A phenylalanine sits on a helix of the target, a HAD family phosphatase from Faecalicoccus, amid hydrophobic side chains edged with positive charge. An 88-residue minibinder was modelled against this surface. Nothing was measured experimentally; all structures and binding effects are computational predictions.

Target: MNLLFFDFDGTLHVPQTNQVSKKTIESLHKLRKKGDLVFINTGRCYSSLEVQLHGVPVDGVICGCGTLISYHDTIVYRADASINQRQKVLEALRKYRVDAFLEGHEDLYCDRSYSDRLDKVTQFFERVNVLMKNVEDPHFSFSKMSLYYESEEQKQAFEKSLEKDFDFIHFPNLKSEAVLKSHSKATGMRKIATLLDFPIEKCIAFGDSDNDSDMLLAASQSVLIGENAPHLKDIVSLQAPCAKEEGVTWALKKLKLID

Starting binder: MEELIAEIWKLLSDPMDSDIFKRLLGEDAEEFRKEKEEEFKEIVKKDLDNEEFIDKADDILVDIAKVFNRDSFDYFIAFAIIDEKYVN

Computed backbone of the complex, before any changes:
């Protein structure tokens, strides 16, 4: 029995076609038929991912960078920011006037109290049937943030104020994502391995980008899909073609996990 | 105004030129793009002030964003930034 963990976007899912290829789906079926367990490990929230998983054979999903885990249609782990953490975030957002979306497992939230721009953005989302709730909602809850900055100074000040509570992932153009501290794709993988009494160092991981690095390092065998993160080549067991060129199926055959 | 028109058109056209958009609409993608380009040209011809122009372009952005549904967040943030830049 093998435990296989796949990033979704850029690994299983081909962004250019917005699909998981038929060949990839067939390969995942072959793994499961021989008794292997297949997991998706993604930064996406659970509700967003579930719609896209139609027809993709999985035993479980790790969402929100390890903050929600589903196994055989049951939620087995869930983390949300504490009341104190929520208050610290709201105070920092208001103090530094940062544009942010607070990503819960079911709903999106924003604090519009300090920004006419965020108020207008929320109205735009409603026109495309994306509800963004106010932070005053009695069910307000989140585990991740999307953060848009106007300057490096604003970014550094905001992130330093929350560094004990959140881990940050940085992107070009003054954008960051934040997740509850002590959560990552690797911690999600460890939680599933522990649940199944399976050594994490015998897990096999597939990813394509920098946010996969901790998962790829934790696994005994690791596969880098494509060339978008070439510096990860030195830490993985195998580099495969990109998702559009059937890299997952290629790697599974190369590792002799399927025929 | 010419800078505003260029920034708005880039915002509207980039998603419609993507491979993902073409896959989502299939054979309808080229006709949809032509329709929105003509709508945009008609707005430009009206010689509107910045606020009125942006309000009209918003309707086109919403039509495009509905094709992408869940992945429209960055477009609305970009649009709001353009609105702030050009409207007092």

That phenylalanine, F124, met the binder's D58 from helix 4 and F76 and F79 from helix 5. Around it, binder carboxylates paired with the target's R117, K120 and R127.

## Round 1

A quick pass on F76R and D83E, both in helix 5, predicted much weaker binding. F76 had lain against target F124, F125 and V128, while D83 paired with K120. The variant could not be placed reliably. Putting a charge in that hydrophobic patch was the likelier cause, and the starting design stayed.

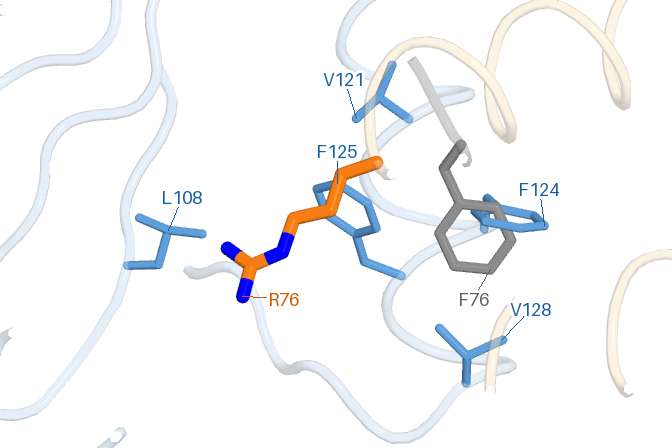
F76R near target F124, F125 and V128, with the old side chain gray, the new one orange and target residues blue. Only one of the repeated predictions is pictured each time, with dashes for its possible hydrogen bonds; the text follows the consensus of the predictions, so the two can differ.

## Round 2

With V62I and D83E, the binder was expected to bind more tightly. In helix 4, valine had reached only target R127; isoleucine also reached F124 and V128, and binder L61 settled against F124. E83 kept the salt bridge to target K120. Fuller packing plausibly helped, though neither change was tested alone. Both were carried forward.

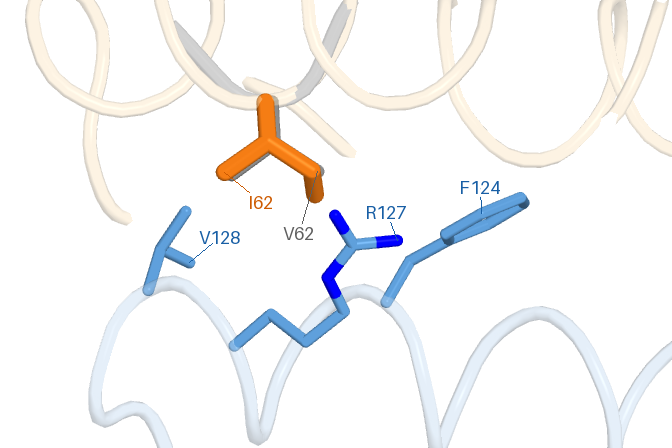
V62I beside target F124, R127 and V128, with the old binder laid onto the new pose.

## Round 3

Following D28N, D58E and I62V, predicted binding fell below that of the best design so far. Binder position 28 made no lasting contact either way, and E58 added a salt bridge to target K120. Valine, however, gave up target F124 and V128, and binder L61 lost F124. The extra ion pair apparently could not replace that packing.

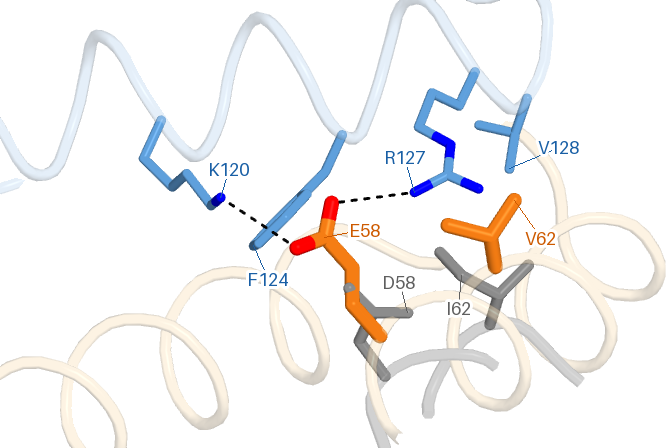
D58E and I62V with target K120, F124, R127 and V128.

## Round 4

Modelled binding with D58W, L61M and F79V worsened sharply. All three original side chains had touched target F124, and D58 also paired with R127. No dependable pose emerged, perhaps because so much of the enclosure around that ring was reshaped at once.

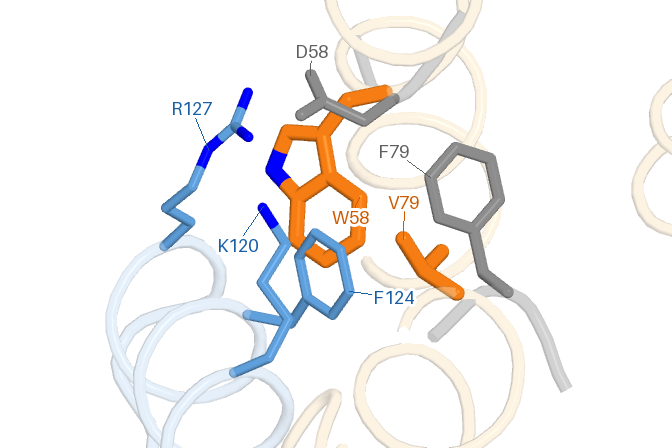
D58W and F79V laid onto the earlier pose, near target K120, F124 and R127.

## Round 5

Together, I62L and I77Y disfavored binding in the prediction. In helix 5, I77 had rested on target D99, R117 and V121; tyrosine hydrogen-bonded to the first two and leaned on Y148. Leucine kept only target R127, suggesting that its different branching cost more than any gain from the tyrosine.

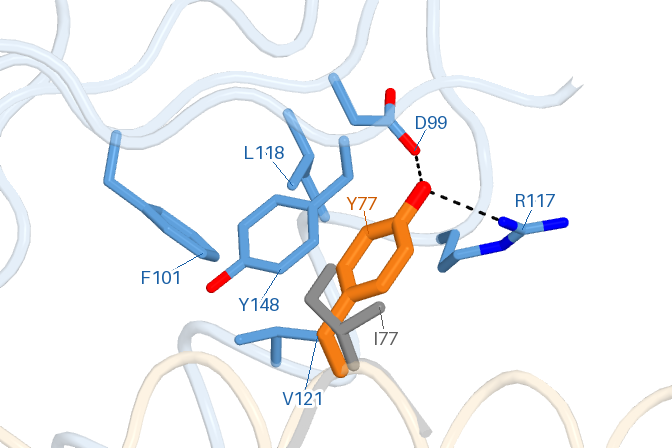
I77Y among target D99, R117, V121 and Y148.

## Round 6

L61N with I77Y seemed to hurt computed binding badly. L61 had covered target F124, and I77 had met D99, R117 and V121, but the new arrangement was too uncertain to read. A small polar amide would be a poor substitute for leucine against an aromatic ring.

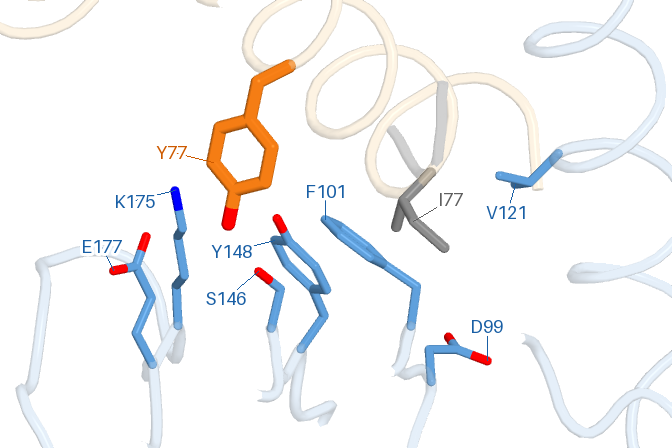
I77Y laid onto the earlier pose, near target D99, F101 and Y148.

## Round 7

With I62Q and A80Q, the binder was expected to bind far less tightly, and it found no convincing pose. Glutamine may have spoiled I62's hydrophobic fit against target F124 and V128, or crowded the spot where the small A80 had met target R117.

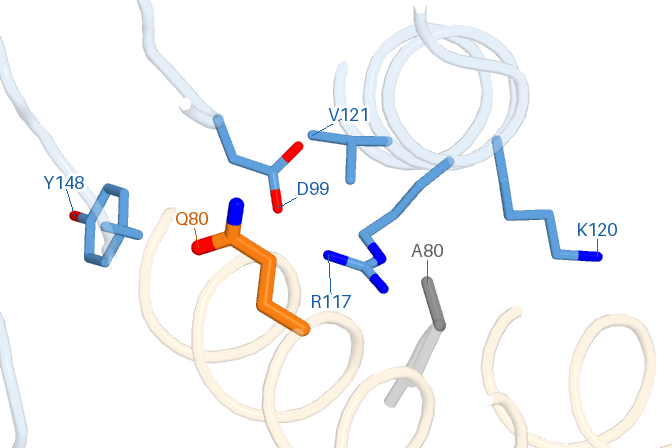
A80Q laid onto the earlier pose, near target R117, K120 and V121.

## Round 8

After N69G, I77V and F79L, predicted affinity dropped steeply. The loop residue N69 had only grazed target F125 and V130, whereas I77 lay against V121 and its neighbours, and F79 against F124. Shrinking both helix 5 side chains could have loosened the fit, but there was no trustworthy pose to check.

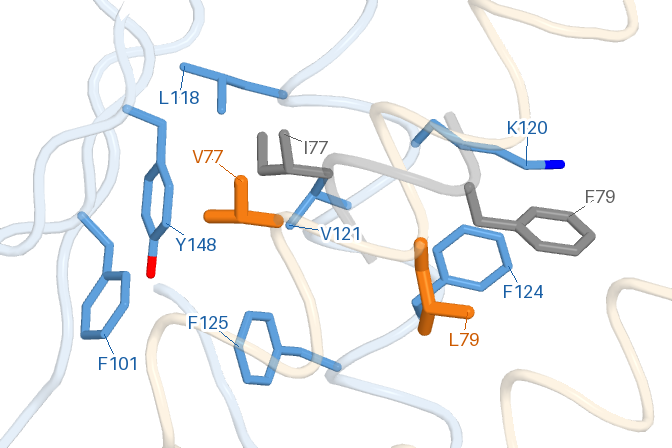
I77V and F79L laid onto the earlier pose, near target F101, V121 and F124.

## Round 9

Computed binding with I81Y and E84W worsened greatly. Both helix 5 residues had contacted target R117, E84 through a salt bridge. The variant's placement was unresolved; two bulky rings and the loss of a countercharge probably suited that arginine poorly.

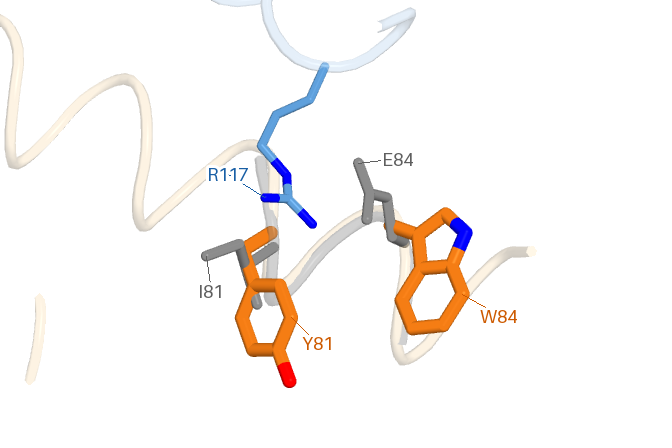
I81Y and E84W laid onto the earlier pose, beside target R117.

## Round 10

L25K and I62V strongly disfavored modelled binding, leaving no reliable pose. In helix 2, L25 had merely brushed target Q16. Valine at binder position 62 had packed less fully before, yet had still allowed a pose, so the contacts did not explain a loss this large.

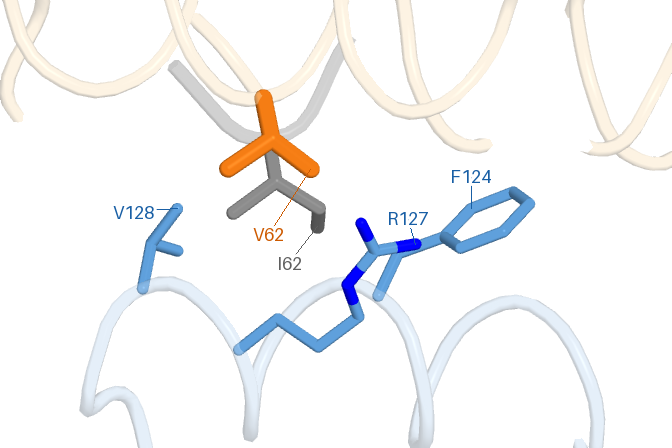
I62V beside target F124, R127 and V128.

## Round 11

A65G and S72A appeared to help predicted binding. Binder position 65 still only skimmed target V128, while A72 came lightly against F125, where serine had made no steady contact. Elsewhere, binder I77 gained target Y148, while R70 and A80 lost their packing on target S48 and R117. These small shifts offered no clear explanation. Both changes joined the best design so far.

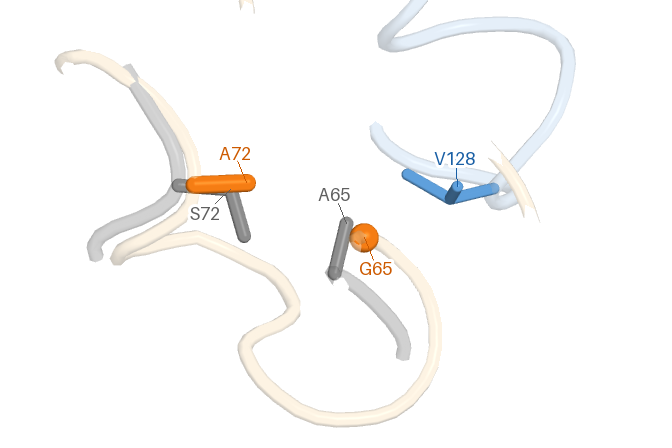
A65G and S72A with target V128.

## Round 12

With K66M and N69F, much weaker binding was expected. Methionine retained the lysine's contact with target V128, but F69 lost even the asparagine's glancing contacts. The binder shifted, breaking R70's hydrogen bond to target S47 and drawing F76 off target V121. The added hydrophobic surface had found no new partner.

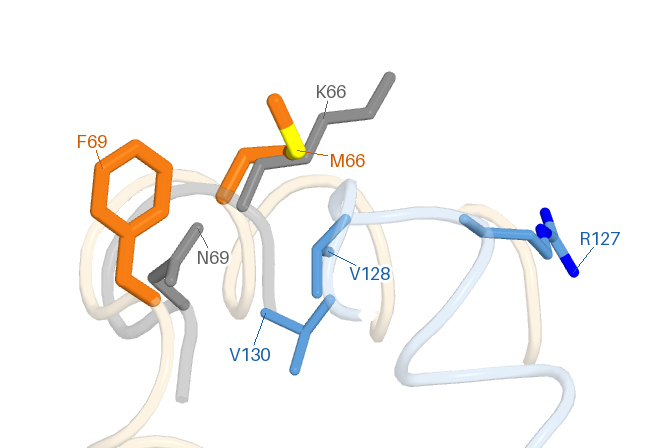
N69F and K66M near target R127, V128 and V130.

## Round 13

Following R23G, F73M and I77Y, the binder was predicted to bind far more tightly. Y77 kept the isoleucine's packing on target D99, F101, V121 and Y148 and added hydrogen bonds to D99 and R117, as suits a ring tipped with a hydroxyl. M73 held the phenylalanine's contacts with target F101, L108, F125 and Y148, losing S146. In helix 2, G23 gave up the arginine's packing on target P15, while D19 and L24 reached target Q16 and N18.

Tyrosine had made the same hydrogen bonds in round 5, so context evidently mattered: I62 was now intact, and a flexible methionine may have accommodated the ring. All three changes were kept, their shares of the gain unresolved.

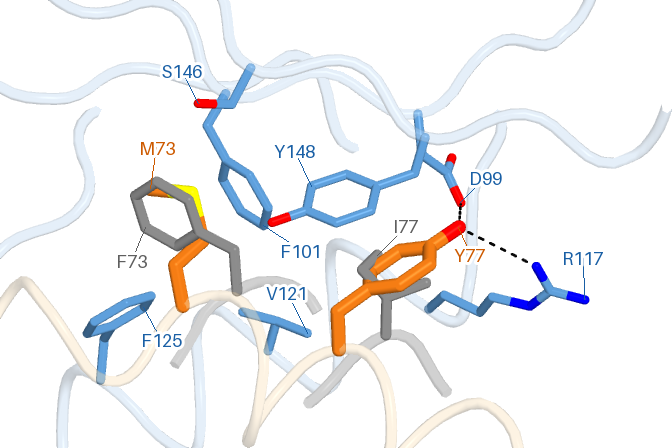
I77Y and F73M among target D99, F101, R117, F125 and Y148.

## Round 14

Predicted binding with D58Q, F76V and E84Y worsened severely. Q58 and Y84 still touched the target but lost the salt bridges to its R127 and R117, and V76 no longer reached its V121. The pose moved, also separating binder D59 from target R127. Lost charge pairing and lost bulk probably both contributed.

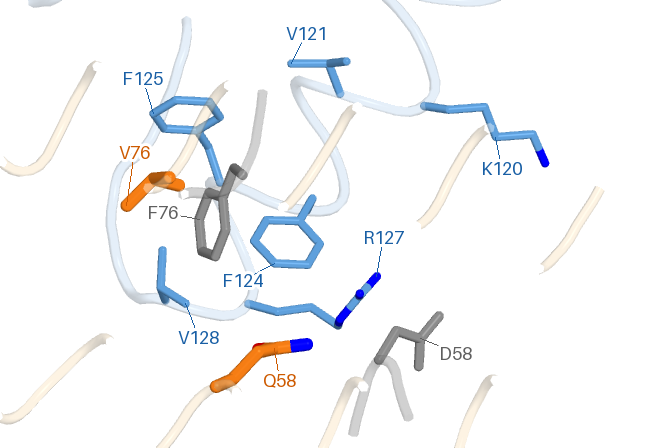
F76V and D58Q near target V121, F124, F125 and R127.

## Round 15

D19S and L24K, in helix 2, disfavored computed binding. Their packing on target Q16 and N18, respectively, faded to slight contact, and binder D58, I62 and F76 each lost some hold on the target helix. This outlying patch may therefore have helped seat the main interface.

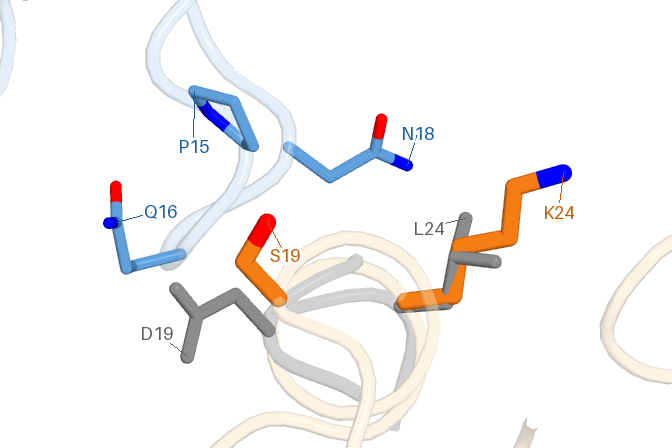
D19S and L24K beside target P15, Q16 and N18.

## Round 16

The model suggested that I62Q, G65L and K66E hurt binding greatly. Q62 only grazed target F124, R127 and V128, where isoleucine had fitted closely, and neither L65 nor E66 maintained contact with V128. Binder L61 also left target F124, consistent with helix 4 losing its hydrophobic grip.

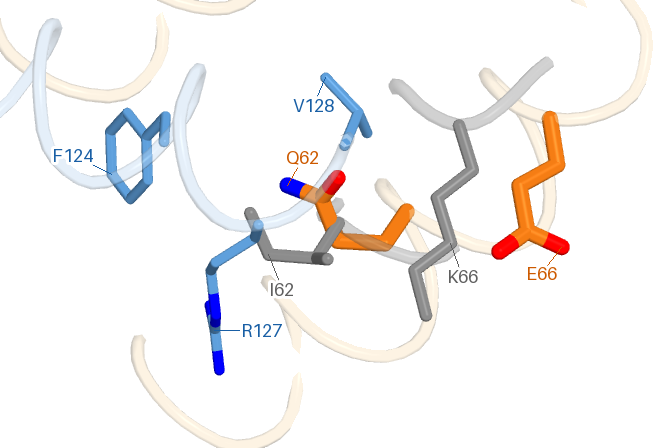
I62Q and K66E with target F124, R127 and V128.

## Round 17

With G65M, F76I and Y77I, the binder was expected to bind much less tightly. M65 touched target V128 as faintly as glycine had, and I76 lost the ring's contact with it. I77 still lay against target F101, V121 and Y148 but could not hydrogen-bond to D99 or R117. Either aromatic replacement could have been costly.

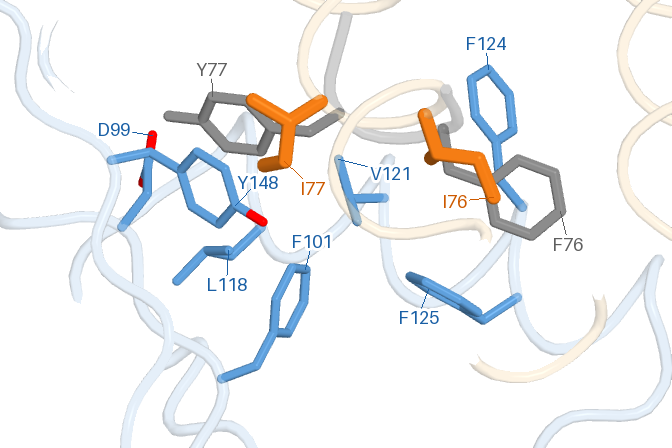
Y77I and F76I among target D99, F101, V121, F124 and Y148.

## What the target wants

The best design overall came from round 13 and carried R23G, V62I, A65G, S72A, F73M, I77Y and D83E. Its interface was modelled with confidence, and its predicted binding was far better than the starting design's.

Final binder: MEELIAEIWKLLSDPMDSDIFKGLLGEDAEEFRKEKEEEFKEIVKKDLDNEEFIDKADDILIDIGKVFNRDAMDYFYAFAIIEEKYVN

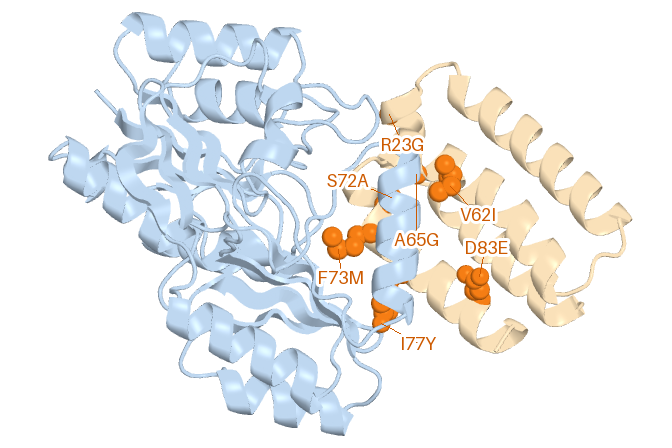
The final complex, with the target pale blue, the binder pale orange and side chains that differ from the start as orange spheres.

The predictions favored a close hydrophobic wrap around target F124, F125 and V128, built from the binder's L61, I62, F76 and F79. Every variant that replaced one of these fared worse, though always alongside other changes. Next to them, the preferred combination placed binder M73 against target F101 and L108, and Y77 where it could both pack and hydrogen-bond to target D99 and R117. Small residues at binder positions 23, 65, 72 and 80 accompanied the best fit.

At the rim, the predictions favored acidic binder side chains: D58 and D59 for target R127, E83 for K120, E84 for R117, D74 for K175 and D71 for R44. They also favored keeping binder D19 and L24 against the target's Q16 and N18 loop. They argued against polar or smaller residues in the hydrophobic wrap, trading salt bridges for aromatic bulk, and enlarging binder positions 65 and 69, which scarcely reached the target.